The target is protein DDI1 homolog 2.

Target sequence: MGHHHHHHHHHHSSGHIEGRHMLLTVYCVRRDLSEVTFSLQVDADFELHNFRALCELESGIPAAESQIVYAERPLTDNHRSLASYGLKDGDVVILRQ

Starting binder sequence: SSAREAEAERLREWTAAAELAFIFREQYGLDVRGMSVLELRRRFPREFERVKRIYTRRLMAAA

Co-folded model of the target and the binder:
């Protein structure tokens, strides 16, 4: 029985504005020096603190104790976008405790 | 200040664990305040995976 005929796009989907989803690889080093690698799908417009929170959910490393390194430089401004740091689809970052 | 600014300030002020505890209450009626993300993942692994997806969706919507 076809009760739902139409698709609901809640106008927040711009259709013509290309939001850029990025798949980032996170190389994670914990305090005990164990290593794990995981991937996160993120939005290029995420601010660094949003990304740090997602890393916490995946790694268990509290955001307040984590350092994110990209291209050998620590990322430190929680209010800059990932794109403003130059992060792109397929990039690798290091998450250290 | 705009509603967007108020939401952004709230997200900045809350730890991930605090936001997860809110979602756990919404979805499961559980009071898990004070538990860390790691503890939540260990104790409620199936629920944690769903809550993580909800949290991620809310972050995507706020960006």

Every effect reported here rests on a computer prediction of the complex, so structures and outcomes alike are calculated, not measured.

Q: The first candidate changes V to K at position 37, in the binder's third helix, where valine rests against the target's E56 and L57. As a quick check, is that a predicted gain, loss or wash?

A: A large loss, and the model finds no convincing way to dock the candidate. A long, charged lysine is probably a poor substitute for a compact hydrophobic group beside L57. The starting design remains the running best.

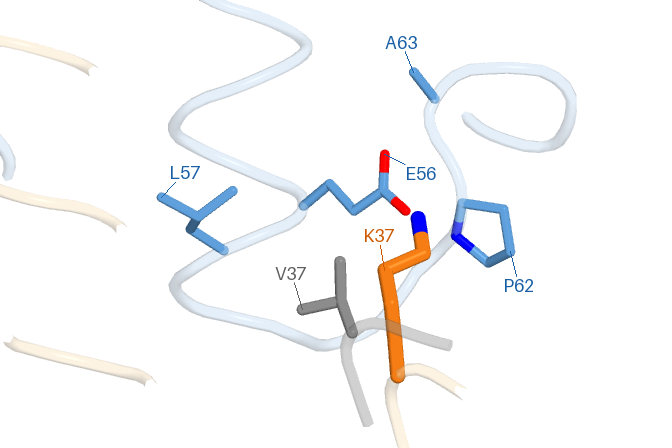
V to K at position 37, laid onto the earlier pose near target E56 and L57, with the old side chain gray, the new one orange and target residues blue. Here and below, any dashes link polar atoms that lie close in one sampled model; the text goes by what most predictions agree on, which may be fewer bonds.

Q: The binder's Y55, in its fourth helix, lies against A53, L54 and L57 on a target helix. Would Y to W at position 55 make a stronger or a weaker predicted binder?

A: Much weaker, it seems, with no reliable placement on the target. Tryptophan is also aromatic, but its larger ring system may not fit where tyrosine does.

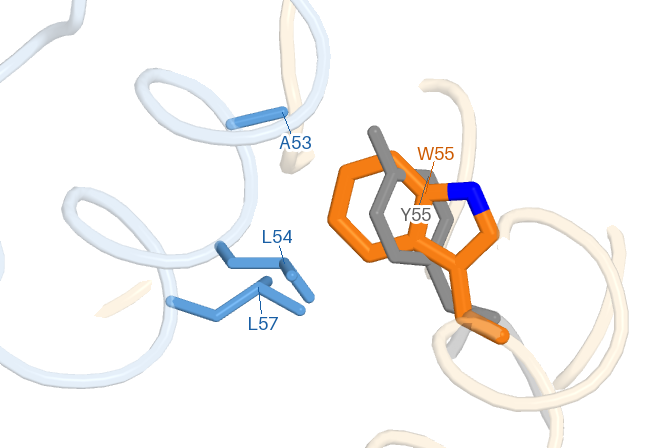
Y to W at position 55, with target A53, L54 and L57.

Q: The binder's L59, also in the fourth helix, touches target F46, N50 and L54. True or false: L to I at position 59 strengthens predicted binding.

A: False; it gets weaker. Isoleucine still meets F46 and L54 but loses N50, while the binder's L38 picks up target G60. Isoleucine branches closer to the backbone than leucine, so shape appears to matter here as well as hydrophobicity.

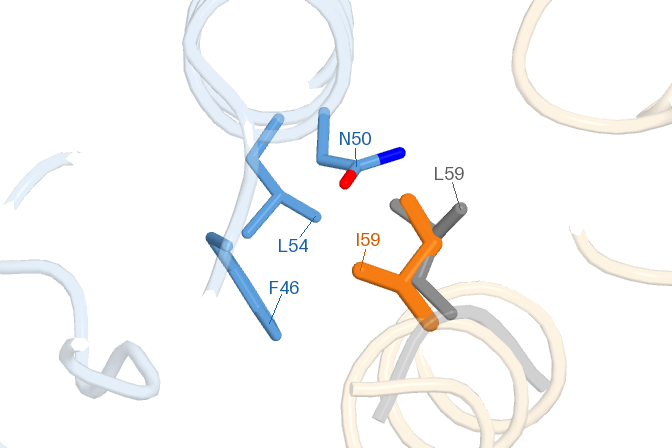
L to I at position 59, with target F46, N50 and L54.

Q: This candidate pairs L to A at position 38 with F to Y at position 48. The binder's L38 has no lasting contact with the target, and its F48 leans on target L57. Do the replacements make the binder less effective in the prediction?

A: No, more effective. Y48 hydrogen-bonds to the backbone of L57, A38 just grazes target G60, and the binder's R41 no longer sits near the like-charged target R30. Tyrosine's added hydroxyl is a plausible contributor, though neither replacement is tested alone. Both go into the new running best.

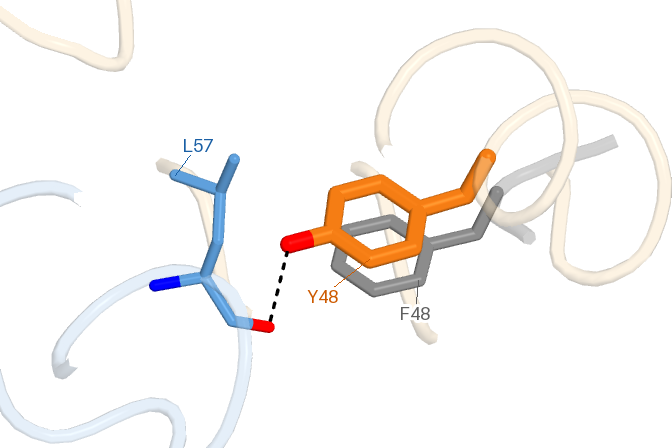
F to Y at position 48, with target L57.

Q: Next come V to R at position 37 and Y to F at position 48. The binder's V37 touches target E56 and L57, and its Y48 bonds to the L57 backbone. Is the forecast a gain, a loss or a wash?

A: A loss. The binder shifts, with R37 hydrogen-bonding to the backbone of target E56 and L57 and lying along E58, S59 and G60. F48 only brushes L57 and E58. Elsewhere, binder A16 settles against E56 and L57 and binder R41 forms a salt bridge with E58, but binder L59 loses N50 and L54, and binder M60 loses Q41. The new contacts may not repay the lost packing and hydroxyl, and either replacement could be responsible.

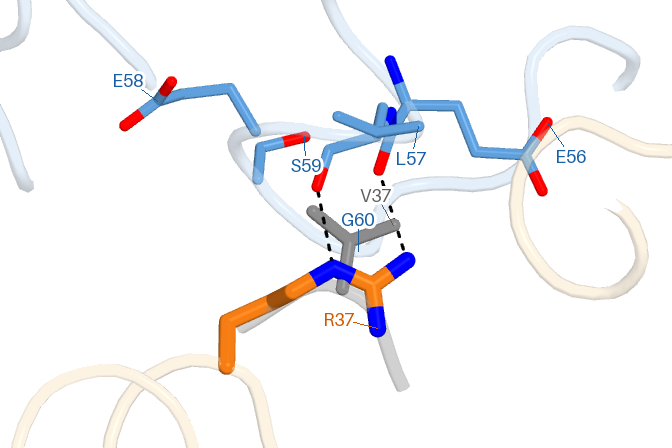
V to R at position 37, with the old binder laid onto the new pose beside target residues E56 through G60.

Q: The binder's M60, late in the fourth helix, sits against target H21, Q41, V42 and F46. Would M to H at position 60 be expected to bind more strongly or more weakly?

A: More strongly, it seems. Histidine gives up H21 but keeps Q41, V42 and F46, and adds a hydrogen bond to the Q41 backbone. A ring that can both pack and hydrogen-bond probably suits this exposed stretch of target strand. The candidate becomes the running best.

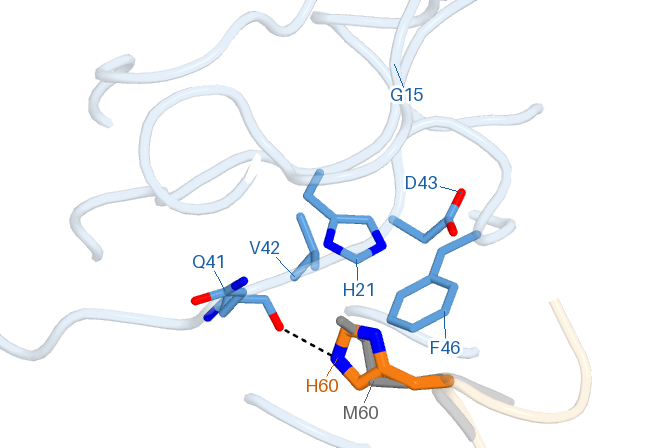
M to H at position 60, with target H21, Q41, V42, D43 and F46.

Q: The binder's A16, in its second helix, lightly touches target A53, E56 and L57, while its terminal A63 rests on D43 and F46. True or false: A to I at position 16, together with A to N at position 63, strengthens modelled binding.

A: False; it gets far weaker. The binder moves, neither new side chain holds a contact, and its V37 loses target L57. Isoleucine might crowd position 16, or polar asparagine might be unsuited to F46, but the effects cannot be separated.

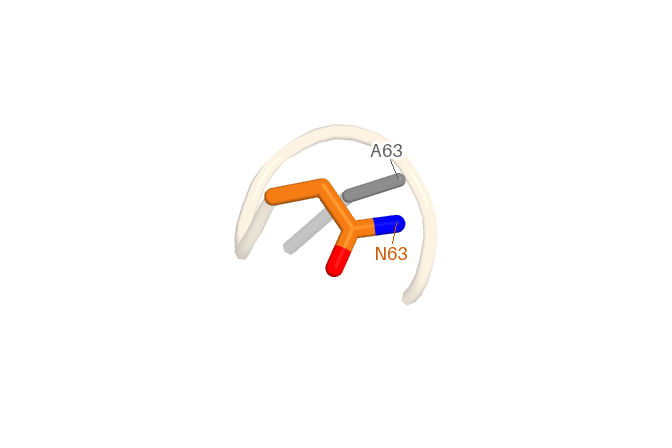
A to N at position 63, with the old binder laid onto the new pose and no target residue near enough to draw.

Q: Does A to Q at position 16, where the binder's alanine skims target A53, E56 and L57, reduce predicted effectiveness?

A: Yes, greatly, and the model cannot settle on a binding arrangement. Both larger side chains tried here, one hydrophobic and one polar, appear in much poorer candidates. Alanine's light contact may therefore signal a shortage of room.

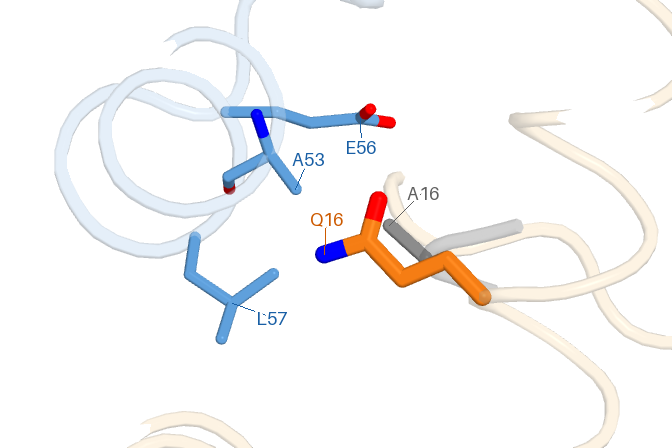
A to Q at position 16, laid onto the earlier pose with target A53, E56 and L57.

Q: Take R to V at position 41 and L to E at position 59. In the running best, R41 hydrogen-bonds from the third helix to the backbone of target S59, and L59 covers target F46, N50 and L54. Does the prediction show a gain, a loss or a wash?

A: A large loss, leaving no trustworthy model of the complex. Valine's side chain cannot make arginine's hydrogen bond, and glutamate brings a charge to a mostly hydrophobic patch. Either or both could explain the result.

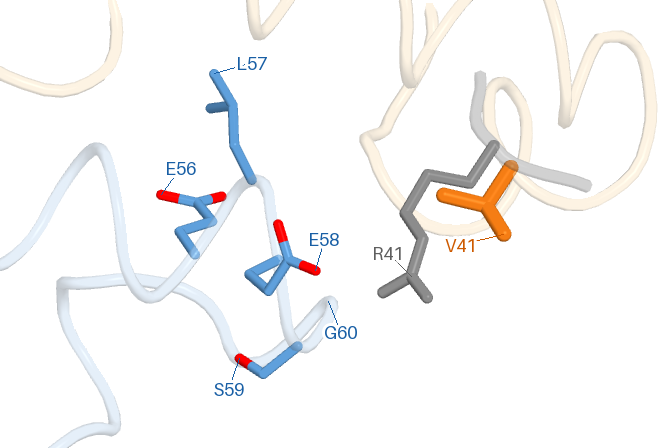
R to V at position 41, laid onto the earlier pose with target residues E56 through G60.

Q: From the fourth helix, the binder's K52 lies across target L57 and forms a salt bridge with E58. Would K to Y at position 52 give a stronger or a weaker binder, by computation?

A: Far weaker, it seems, with the binder's placement left uncertain. Lysine offers a carbon chain for L57 and a positive tip for E58. Tyrosine lacks that charge and is bulkier, which probably makes it a poor match.

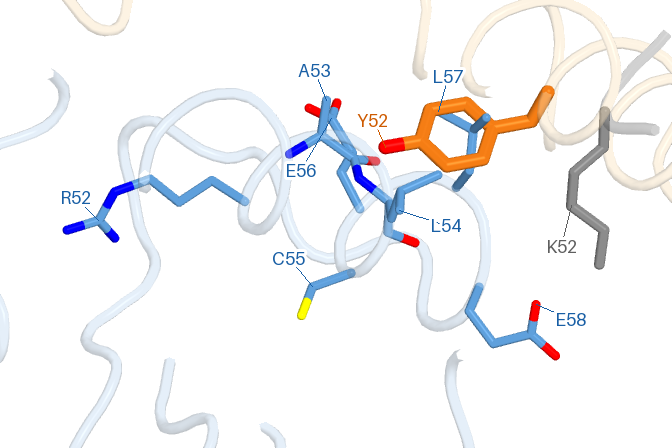
K to Y at position 52, laid onto the earlier pose with target residues R52 through E58.

Q: The binder's T56 touches target L54, and its L59 touches F46, N50 and L54. True or false: T to M at position 56 plus L to M at position 59 strengthens predicted binding.

A: False; it gets weaker. Both methionines keep their predecessors' partners, although the binder's V37 loses target L57. The local contacts do not explain the decline, and it cannot be assigned to one replacement.

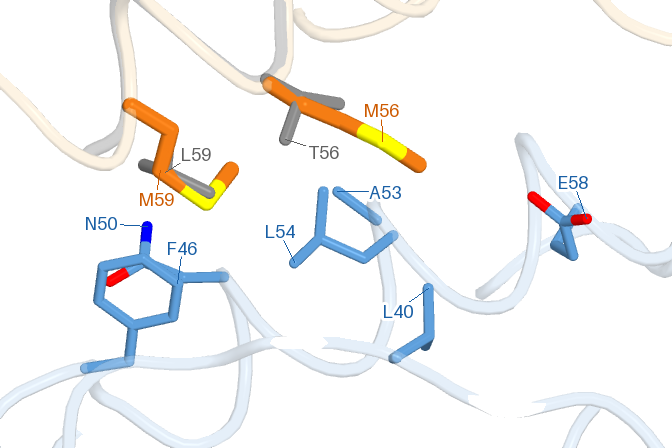
T to M at position 56 and L to M at position 59, with nearby target residues including F46, N50 and L54.

Q: This candidate combines K to L at position 52 with L to F at position 59. The binder's lysine engages target L57 and E58, and its leucine engages F46, N50 and L54. Is the result a less effective binder in the model?

A: Yes, much less effective, and no dependable docking emerges. Leucine, like tyrosine before it, cannot form the salt bridge to E58, and phenylalanine may be too large for position 59. The share due to each is unknown.

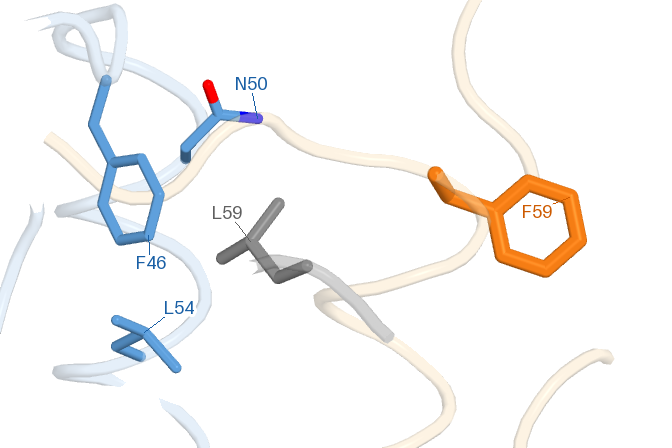
L to F at position 59, laid onto the earlier pose with target F46, N50 and L54.

Q: What about L to Q at position 59, where the binder's leucine nestles among target F46, N50 and L54: a computed gain, loss or wash?

A: A large loss. Glutamine makes only glancing contact with F46 and N50, and none with L54. Its polar amide is probably ill suited to the surface formed by F46 and L54. Together with the isoleucine result, this suggests that both leucine's shape and its hydrophobicity count.

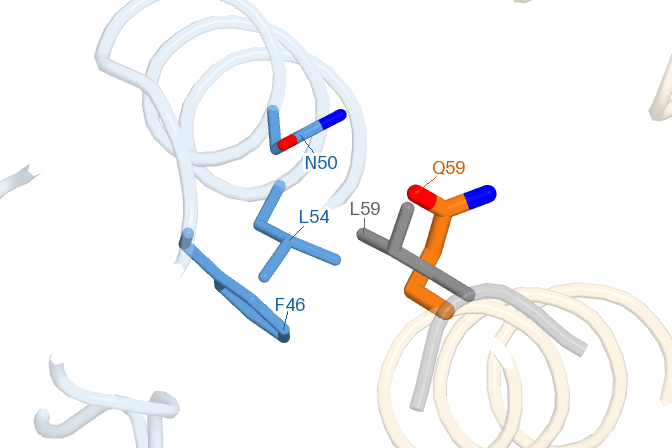
L to Q at position 59, with target F46, N50 and L54.

Q: At the binder's C-terminus, A63 touches target D43 and F46. Would A to M at position 63 be a stronger or a weaker predicted binder?

A: Stronger, it seems. Methionine keeps both partners and also reaches target D45. The end of the chain apparently has room for a long, flexible side chain that covers more of this target loop. The candidate becomes the running best.

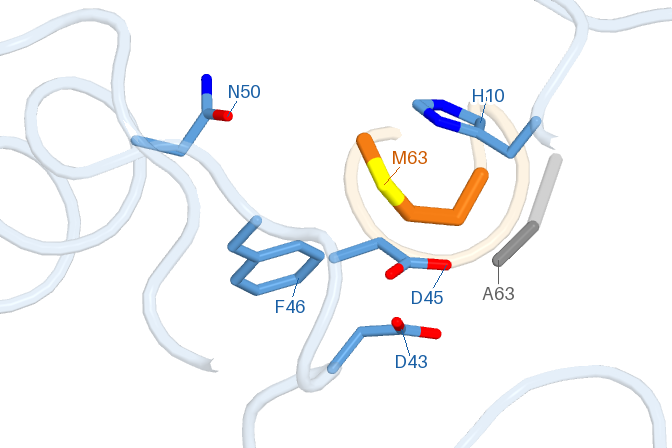
A to M at position 63, with the old binder laid onto the new pose near target D43, D45 and F46.

Q: The binder's H60 hydrogen-bonds to the backbone of target Q41 and fits against Q41, V42 and F46. True or false: H to T at position 60 strengthens predicted binding.

A: False; it gets far weaker. Threonine retains only F46. Although it can form hydrogen bonds, it is probably too short to reach the strand that both methionine and histidine touch.

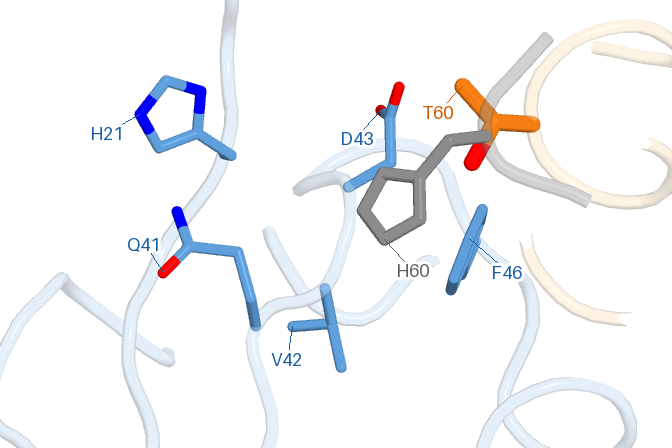
H to T at position 60, with target residues including Q41, V42 and F46.

Q: The binder's L20, in the second helix, presses against target L57. Does L to R at position 20 make the binder less effective, as modelled?

A: Yes, far less effective, and the model offers no credible bound arrangement. Arginine probably disrupts the hydrophobic cluster around L57 by bringing in a large charged group.

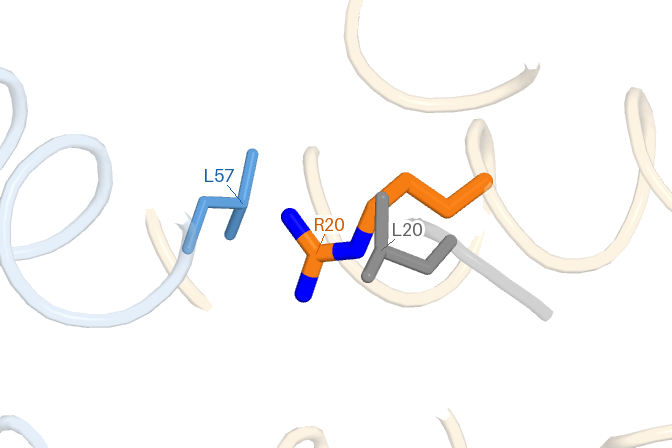
L to R at position 20, laid onto the earlier pose with target L57.

The best design overall carries L to A at position 38, F to Y at position 48, M to H at position 60 and A to M at position 63. It is predicted to bind far better than the starting design, and its interface is modelled with confidence.

Final binder sequence: SSAREAEAERLREWTAAAELAFIFREQYGLDVRGMSVAELRRRFPREYERVKRIYTRRLHAAM

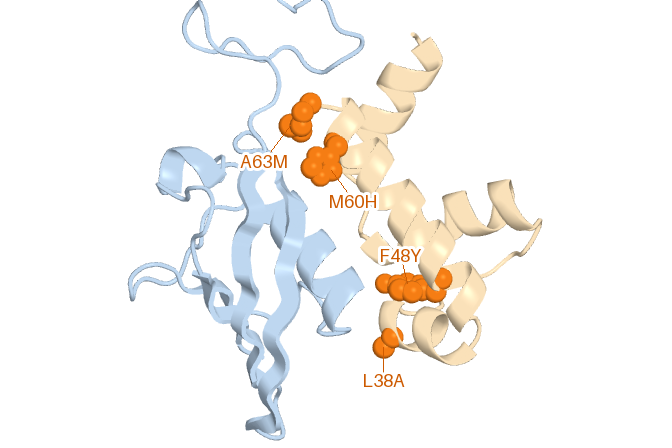
The whole final complex, with the target pale blue, the binder pale orange and side chains that differ from the start as orange spheres.

The predictions favor a binder that surrounds the target's L57 and covers L54 and F46. Around L57, they prefer leucine at binder position 20, compact valine at 37, tyrosine over tryptophan at 55, and a small alanine at 16. Lysine at 52 suits both L57 and the charge of E58. Leucine at 59 spans F46 and L54 better than the alternatives tried, with threonine at 56 also resting on L54.

The best model also hydrogen-bonds to the target's backbone: binder H60 to Q41, Y48 to L57 and R41 to S59, although the last two are never tested in isolation. At position 63, methionine is favored over alanine and extends along target D43, D45 and F46. The predictions argue against charged or polar groups at 20, 37 and 59, extra bulk at 16 and 55, removing the positive charge at 52, and a short side chain at 60.